# Fitting a nanobody to a polar face of a thioesterase domain

How does a binder grip a surface that water already suits well? This site, on a thioesterase domain-containing protein from Syntrophomonadaceae, consists of exposed strands and neighbouring loops, with lysines, glutamates and small polar groups scattered among hydrophobic side chains. Covering a polar group strips away its water, a cost the binder has to repay.

The target sequence: MDVKLYYEKSFGELPNCFQTMNAEFLKYVPDESISVVLPVLEEHLNPGGAMQGGFITAAFDNVFGPLAQLTLQSFGVATIMLSTNYHRPIFSGDNIKITAEVKMKGRTMIHMIAEAYNNEGKLIATANTTYVKTN

The starting nanobody: QVQLQESGGGLVQPGGSLRLSCAASGRLSDPTLASWFRQAPGKEREFVATAIISSGRTFYADSVQGRFTVSRDNAKNTVYLQMNSLKPEDTAVYYCAINDGDRLGTRYDYWGQGTQVTVSS

Co-folded model of the target and the binder:
Amino acid sequence: MDVKLYYEKSFGELPNCFQTMNAEFLKYVPDESISVVLPVLEEHLNPGGAMQGGFITAAFDNVFGPLAQLTLQSFGVATIMLSTNYHRPIFSGDNIKITAEVKMKGRTMIHMIAEAYNNEGKLIATANTTYVKTN
Amino acid sequence: QVQLQESGGGLVQPGGSLRLSCAASGRLSDPTLASWFRQAPGKEREFVATAIISSGRTFYADSVQGRFTVSRDNAKNTVYLQMNSLKPEDTAVYYCAINDGDRLGTRYDYWGQGTQVTVSS
């Protein structure tokens, strides 16, 4: 499945939050995983020149959201919790590859984990989350 | 087993051009990113460029932006790095890397063995 095309057919465009981070889908494996790449944007840097942790967490949510929607076959999903550990700073000029995987799927909820890597292949952050169907 | 092999390196004068190739010696299952790195003596390996295989969108390090271009030939399953306006500071061993499968635990699934580029008068 071409995830970009799926969203464009469903809504006429990619999600706003996905577009504002200049993210791009790489691969989707049904019921298993999704991966995304995005650049580090100047407007997301903290005063020390590293990407602010809150924006890294938002990037994870931009990856988890599509995985939840596709796996639960519903656009009506909501994040119940999202926990992020930051392991390494990341800076302008870098890009981030995020892979998220399904770990537990019920009828109305889904638990997922993800990892983020920089250009050099070093782990910069990890996350876990629970989403629920809202319909 | 997939192995990557770079070619096209060599000695070139400042201002010159080279085109590097990266060929896979096996079947890739679902490649998503093709990237180039370089390592000068005594320095850490550094990112040069990447291309998203499905869309052709590219990312470049600031030091090569406007001078280097990543491309691919789908028919030959080969990735290229066109290097123009070469400078002595571009001297390095150049490596290609490919993401295939995009699983947890790694960013780059396969690495090439490297090809030497030397820019000297």
């Amino acid at each position: 499945m071409d995830v970009k095309l799926y969203y464009e057919k469903s809504f006429g465009e990619l999600p706003n939050c996905f577009q504002t981070m200049n993210a791009e889908f790489l691969k989707y494996v049904p019921d298993e995983s999704i991966s995304v790449v995005l650049p580090v944007l100047e407007e997301h840097l903290n005063p020390g020149g590293a990407m602010q942790g809150g924006f890294i967490t938002a990037a994870f949510d931009n990856v988890f959201g599509p995985l939840a929607q596709l796996t639960l076959q519903s656009f009506g999903v909501a994040t119940i919790m999202l926990s992020t550990n930051y392991h390494r700073p990341i800076f302008s000029g870098d890009n981030i590859k995020i892979t998220a995987e399904v770990k537990m799927k019920g009828r109305t909820m889904i638990h997922m984990i993800a990892e983020a890597y920089n250009n050099e292949g070093k782990l910069i952050a990890t996350a876990n989350t629970t989403y629920v169907k809202t319909n | 087993q997939v192995q990557l092999q770079e070619s096209g390196g060599g000695l070139v004068q400042p201002g010159g051009s080279l085109r590097l190739s990266c060929a896979a010696s096996g079947r890739l299952s679902d490649p998503t990113l093709a990237s180039w790195f370089r390592q000068a003596p005594g320095k850490e390996r550094e990112f040069v460029a990447t291309a998203i295989i499905s869309s052709g969108r590219t990312f470049y390090a600031d030091s090569v932006q406007g001078r280097f271009t990543v491309s691919r030939d789908n028919a030959k399953n080969t990735v290229y790095l066109q290097m123009n306006s070469l400078k002595p500071e571009d001297t390095a061993v150049y490596y290609c890397a490919i993401n295939d499968g995009d699983r947890l635990g790694t960013r780059y699934d396969y690495w090439g063995q490297g090809t030497q580029v030397t820019v000297s008068s």

All structures and binding changes here come from computation, not measurement. Residues are numbered sequentially along each chain, not by an antibody scheme. A script chooses the replacements, always in the nanobody, and each variant is built on and compared with the best design so far.

## 1. L33I+I52L+L104F+R107E

Q: What happens when replacements span all three binding loops, CDR1 to CDR3?

A: L33I+I52L+L104F+R107E is predicted to bind far worse. Originally, L33 and I52 touch target L26, L104 lies against target I113 and its neighbours, and R107 hydrogen-bonds to the target backbone. Glutamate cannot donate such bonds, but the variant has no reliable pose, so the cause stays open.

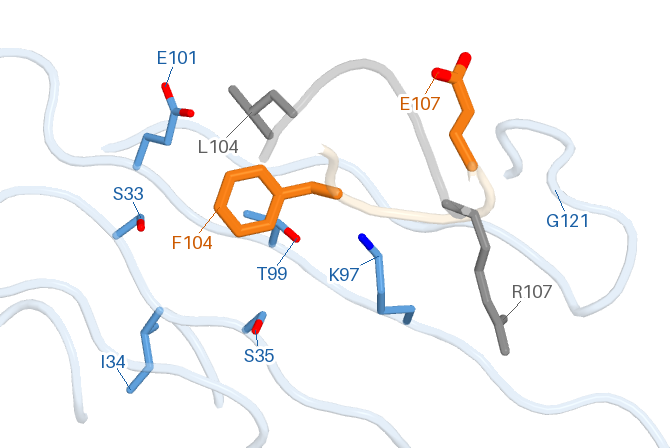
L104F and R107E are overlaid on the earlier pose near target K97, T99 and E101, with old side chains gray, new ones orange and target residues blue. Dashes in these pictures mark polar contacts in a single prediction; the text goes by what most predictions agree on, which may be fewer bonds.

## 2. G101D+D102S+R103Y+L104R

Q: How does a new charge pattern in CDR3 fare?

A: With G101D+D102S+R103Y+L104R, predicted binding is much weaker. D101 gains a salt bridge to target K27, and R104 pairs with target E101 and E115. However, L104's packing on target T99, I113 and A114 disappears, and neither S102 nor Y103 holds a steady contact. The new charge pairs may not repay the lost packing and D102's hydrogen bonds.

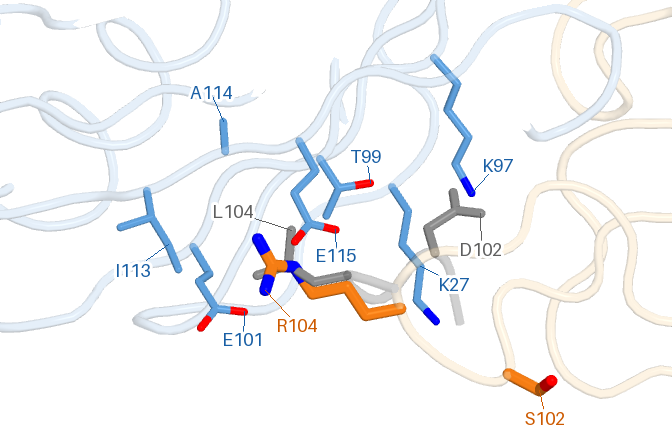
L104R and D102S are shown with target K27, E101, I113 and E115.

## 3. S55K+F59L+T106Q+Y108Q

Q: What if CDR2 and the end of CDR3 change together?

A: S55K+F59L+T106Q+Y108Q makes the modelled interface deteriorate sharply. Beforehand, S55 hydrogen-bonds to target E24, F59 covers target V37 and P39, and Y108 meets the target's N119 loop. Removing both rings may cost packing, though the variant cannot be placed with confidence.

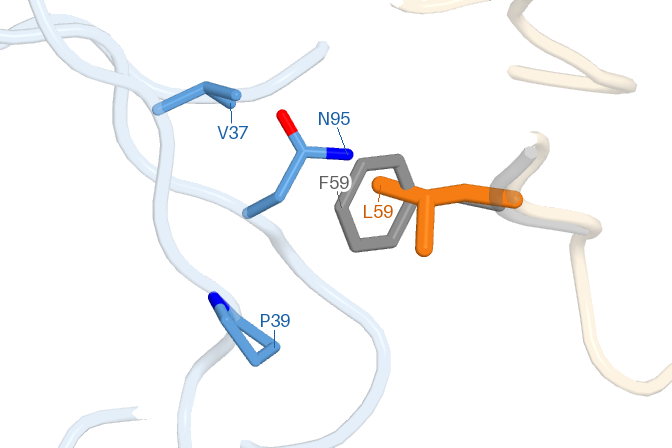
F59L is overlaid on the earlier pose beside target V37, P39 and N95.

## 4. R107N

Q: What does a shorter, neutral side chain do at CDR3 position 107?

A: R107N is predicted to bind more weakly. Arginine reaches the backbone of target N95, Y117 and N118. Asparagine bonds to target K97 instead, while the binder's neighbouring Y108 loses hold of target N119. The new bond apparently does not make up for that network.

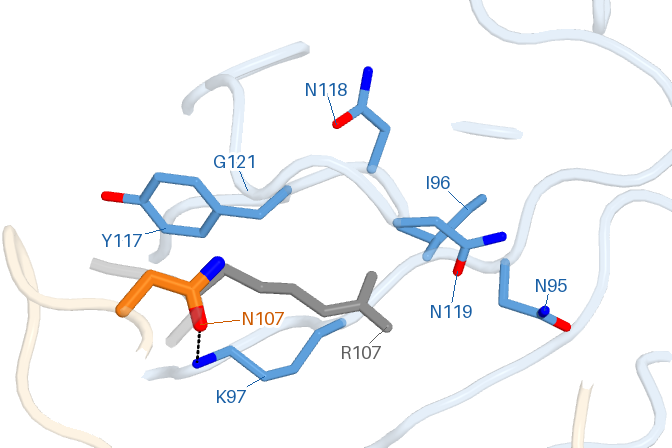
R107N is shown among target N95, K97, Y117 and N118.

## 5. S55W+F59L+R103G+Y108H

Q: How does redistributing bulk across CDR2 and CDR3 play out?

A: For S55W+F59L+R103G+Y108H, the predicted effect is strongly negative. R103 only grazes the target, whereas S55, F59 and Y108 all make steady contacts. Those three also change in variant 3, which casts suspicion on them, but no dependable pose emerges to explain the loss.

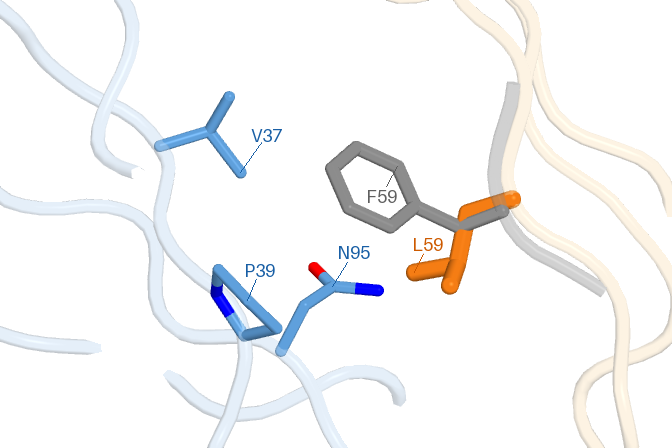
F59L is superimposed on the earlier pose with target V37, P39 and N95.

## 6. D30Y+L33V+D102L+G105F

Q: What comes of making CDR1 and CDR3 more hydrophobic?

A: D30Y+L33V+D102L+G105F is predicted to bind much more weakly. V33 still touches target L26, but Y30 gives up the salt bridge to target K27, and L102 loses steady contact. F105 takes over target I113 and A114 from the binder's L104, suggesting that the ring displaces existing packing while polar bonds are lost elsewhere.

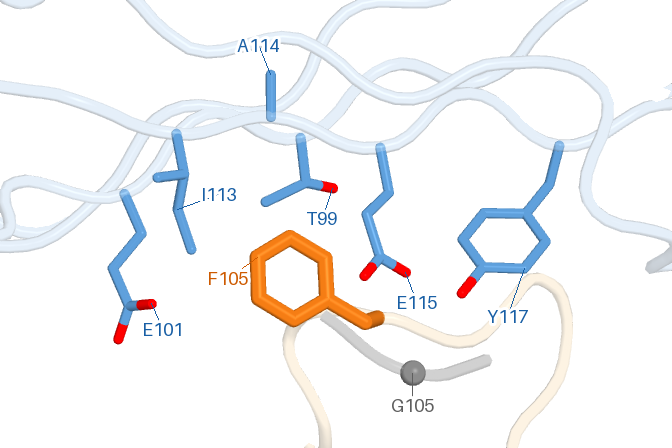
G105F appears with target T99, I113, E115 and Y117.

## 7. I52V+R103K

Q: Do two conservative replacements make a difference?

A: With I52V+R103K, the modelled interface improves, and both are carried forward. In CDR2, the smaller V52 keeps target E24 and L26 but releases V37. K103, like the arginine, hardly reaches the target. The binder's T106 gains a backbone hydrogen bond to target Y117, so the loops may settle differently, though neither replacement can be credited alone.

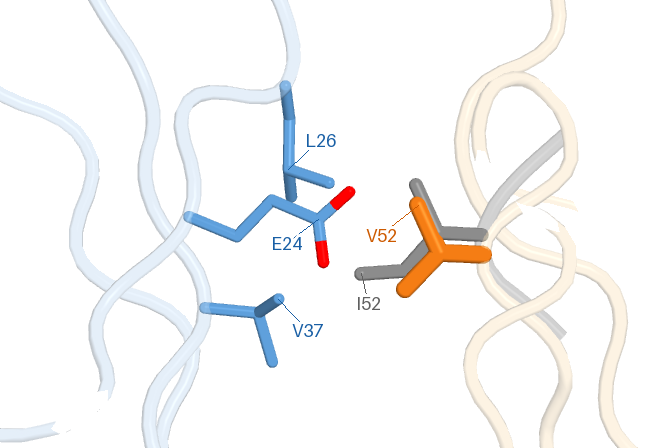
I52V is shown beside target E24, L26 and V37.

## 8. S55N+K103S+L104S+R107L

Q: What if CDR3's polar and hydrophobic pattern shifts alongside a CDR2 change?

A: Predicted binding is far weaker for S55N+K103S+L104S+R107L. Serine offers little of the surface that L104 lays across the target strands, and leucine cannot reproduce R107's side-chain hydrogen bonds. Both are only plausible causes, since the variant's placement is uncertain.

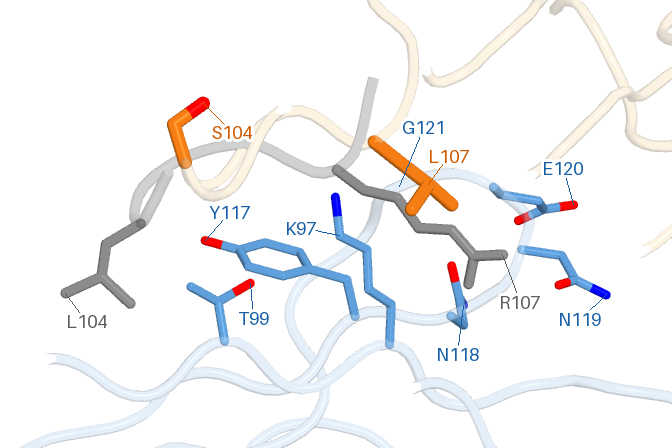
R107L and L104S appear with target K97, T99, Y117 and N119.

## 9. F59E+L104K+T106N+Y108G

Q: How does the site respond to charges at packing positions?

A: F59E+L104K+T106N+Y108G has a large negative predicted effect. F59 in CDR2 and L104 in CDR3 cover partly hydrophobic patches, where charges may be costly to bury. Glycine also removes the Y108 ring from target N119 and G121. No trustworthy pose is available to separate these effects.

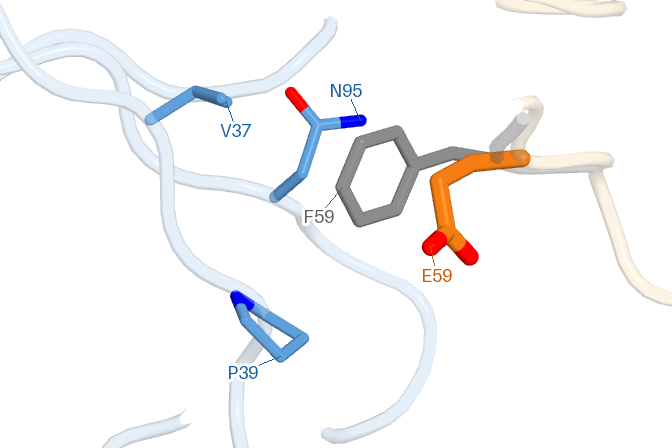
F59E is laid onto the earlier pose near target V37, P39 and N95.

## 10. N99D

Q: What happens when an amide in CDR3 becomes an acid?

A: N99D is predicted to bind more tightly and joins the best design so far. Asparagine simply rests against target K97, while the similarly sized aspartate forms a salt bridge with it. This probably adds attraction without demanding room. Backbone hydrogen bonds also appear from binder D30 to target K27 and from binder D102 to target S33.

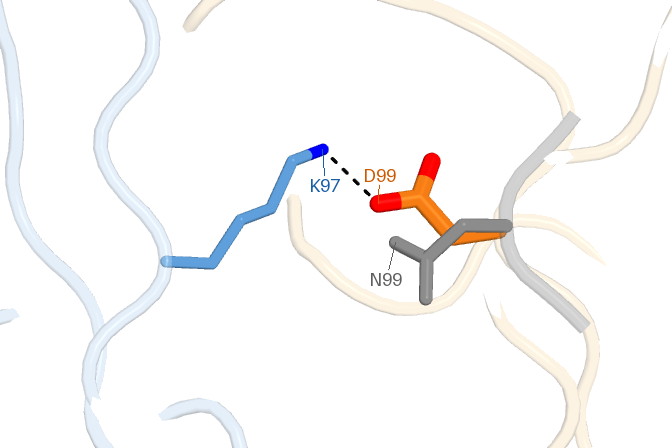
N99D is shown next to target K97.

## 11. R57Y+D99N+L104N+T106H

Q: What if asparagine returns at 99, together with three other replacements?

A: Under R57Y+D99N+L104N+T106H, the modelled interface deteriorates greatly. The variant removes the charges that pair R57 with target E24 and D99 with target K97, and it makes position 104 polar. Any of these could matter, and the new contacts cannot be read reliably.

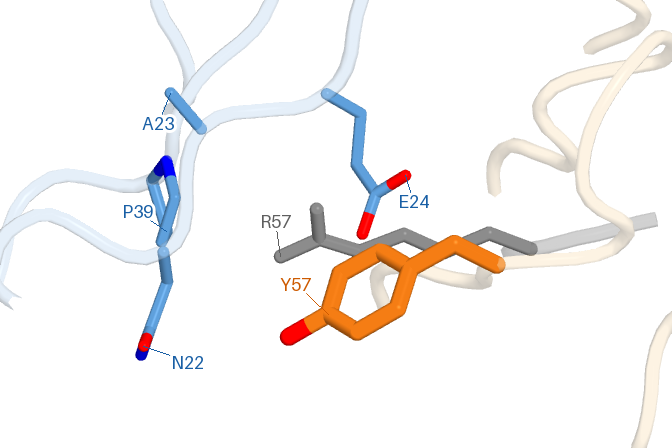
R57Y appears with target N22, A23, E24 and P39.

## 12. L104Y+G105S

Q: How do larger residues fare at CDR3 positions 104 and 105?

A: L104Y+G105S is predicted to bind worse. Tyrosine keeps target T99 and E101 but loses I113, A114 and E115. S105 lacks glycine's backbone hydrogen bonds to target E115 and Y117. The bulkier pair probably cannot lie as close to the strand.

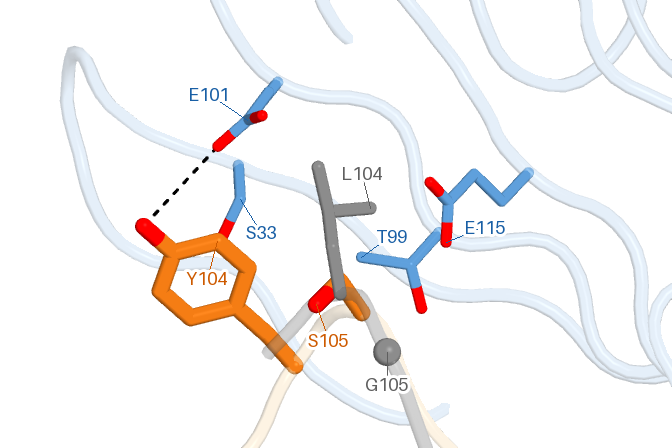
L104Y and G105S are shown near target T99, E101 and E115, with the old binder laid onto the new pose.

## 13. D102T

Q: Does the charge at CDR3 position 102 matter?

A: D102T leaves predicted binding about the same and is not kept. Threonine still touches target K27 and hydrogen-bonds to S33, and it adds packing on target I34 and S35. The charge seems dispensable here, and extra contacts do not automatically bring a gain.

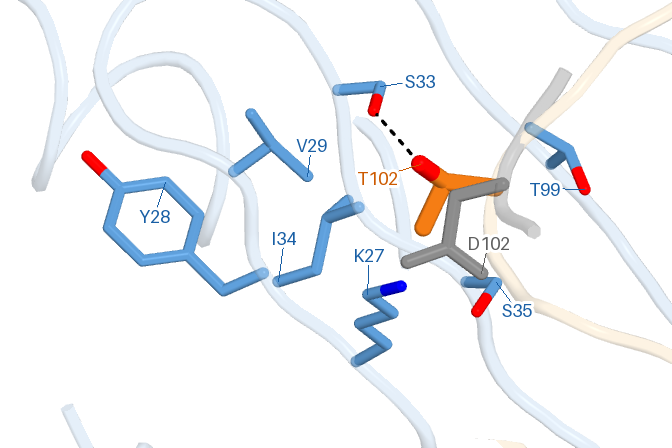
D102T is shown among target K27, S33, I34 and S35.

## 14. F59S+L104W

Q: What if one packing residue shrinks while another grows?

A: F59S+L104W is predicted to bind far more weakly. S59 abandons target V37 and P39. W104 retains most of leucine's partners and hydrogen-bonds to target E101, but leaves target T99. CDR1 also loses contacts with target K27. The missing F59 ring is a plausible cause, although tryptophan's bulk may contribute.

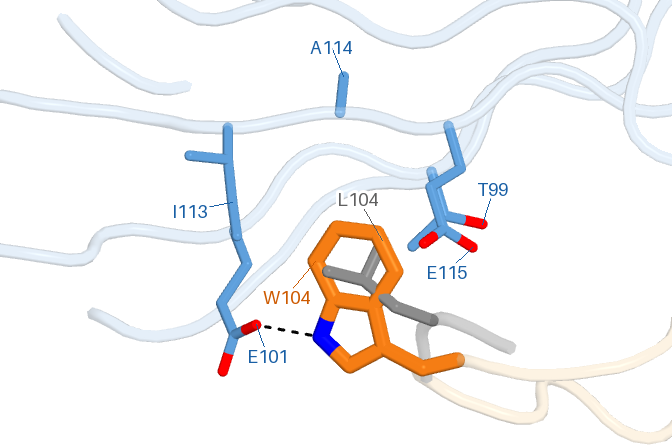
L104W appears against target E101, I113, A114 and E115.

## 15. A34G+D100L+T106P+R107T

Q: What follows from a glycine in CDR1 and three CDR3 replacements, including a proline?

A: For A34G+D100L+T106P+R107T, the predicted effect is positive, and all four are carried forward. P106 rests on target Y117, which threonine only brushes. L100 keeps a backbone hydrogen bond to target K27, and position 34 still makes no steady contact. Yet R107's hydrogen bonds vanish, as does Y108's bond to target N119.

Proline may stiffen the loop in a suitable shape, but the contacts alone do not explain the gain. Read alongside variant 4, this suggests that the cost of losing R107 depends on its substitute or its surroundings.

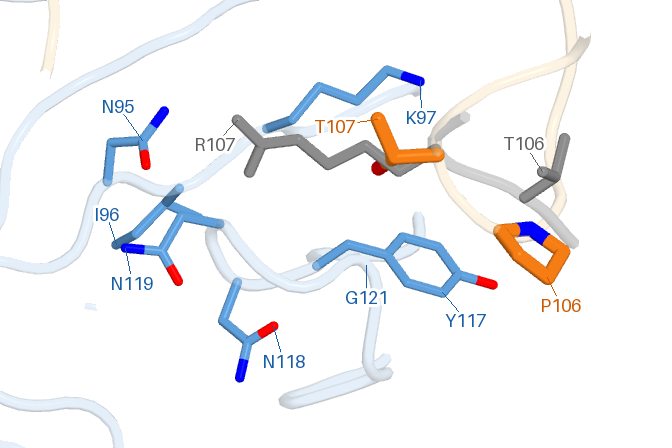
R107T and T106P are shown with target N95, K97, Y117 and G121.

## 16. F59M+G101D+G105D+Y108W

Q: What happens when two CDR3 glycines become acids and two aromatic residues change?

A: F59M+G101D+G105D+Y108W is predicted to bind much worse. G101 and G105 make backbone hydrogen bonds to target S35 and E115, respectively. Aspartates could crowd those close approaches, and target E115 might repel D105. With no convincing pose, this remains conjecture.

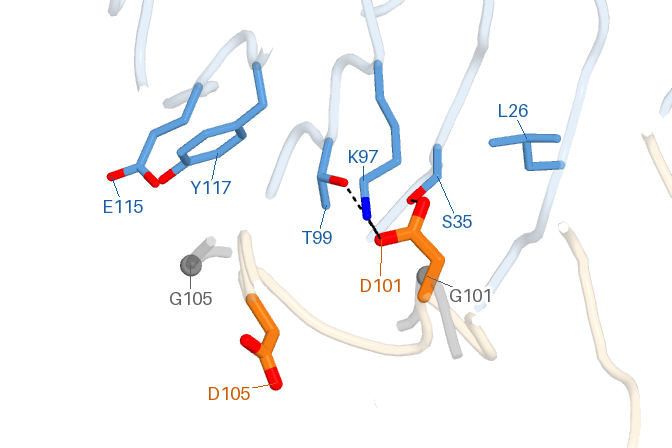
G101D and G105D appear with target S35, K97, E115 and Y117.

## 17. V52H

Q: How does a polar ring fare at CDR2 position 52?

A: With V52H, predicted binding is weaker, so valine stays. Histidine hydrogen-bonds to target E24 and N95 and touches V37, but gives up valine's contact with target L26. The binder's F59 shifts off target V37 toward G93, D94 and N119. The new bonds seem not to offset the disturbed packing.

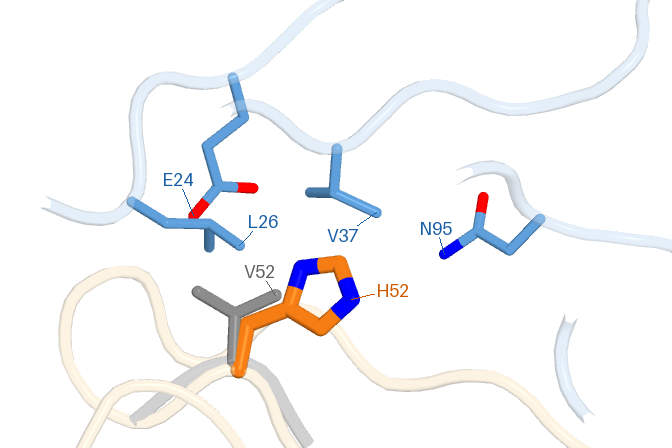
V52H is shown among target E24, L26, V37 and N95.

## What this target wants from a binder

The overall best design is variant 15, which carries A34G+I52V+N99D+D100L+R103K+T106P+R107T relative to the start. It is predicted to bind far better than the starting nanobody, with a confidently modelled interface.

Its sequence: QVQLQESGGGLVQPGGSLRLSCAASGRLSDPTLGSWFRQAPGKEREFVATAVISSGRTFYADSVQGRFTVSRDNAKNTVYLQMNSLKPEDTAVYYCAIDLGDKLGPTYDYWGQGTQVTVSS

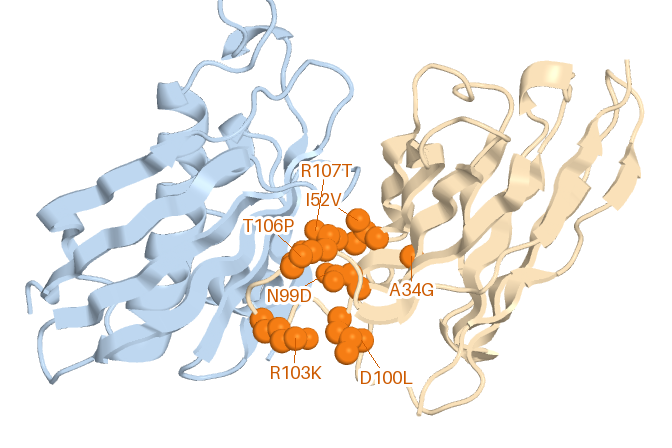
The whole final complex shows the target in pale blue and the binder in pale orange, with side chains that differ from the start as orange spheres.

The predictions favor hydrophobic side chains sized to their patches: leucine at 104 over target T99, I113 and A114, phenylalanine at 59 on target V37, and a compact valine at 52 joining T32 and L33 around target L26. P106 covers target Y117, while framework F37 and F47 meet target E120 and N119. Positions 59, 104 and 106 never change alone, so their individual preferences are less certain.

Around that packing, the models favor matched polar partners. The clearest is aspartate at 99 facing target K97, and S55 and R57 likewise engage target E24. CDR3 also bonds to the target strands through backbone hydrogen bonds at 100 to 102, 104 and 105, with glycines at 101 and 105 probably allowing the close approach.

The predictions argue against enlarging those glycines, putting charged, polar or oversized groups at 104, removing the ring at 59, or placing histidine at 52. On this surface, a new polar contact looks most useful when it leaves the existing packing in place.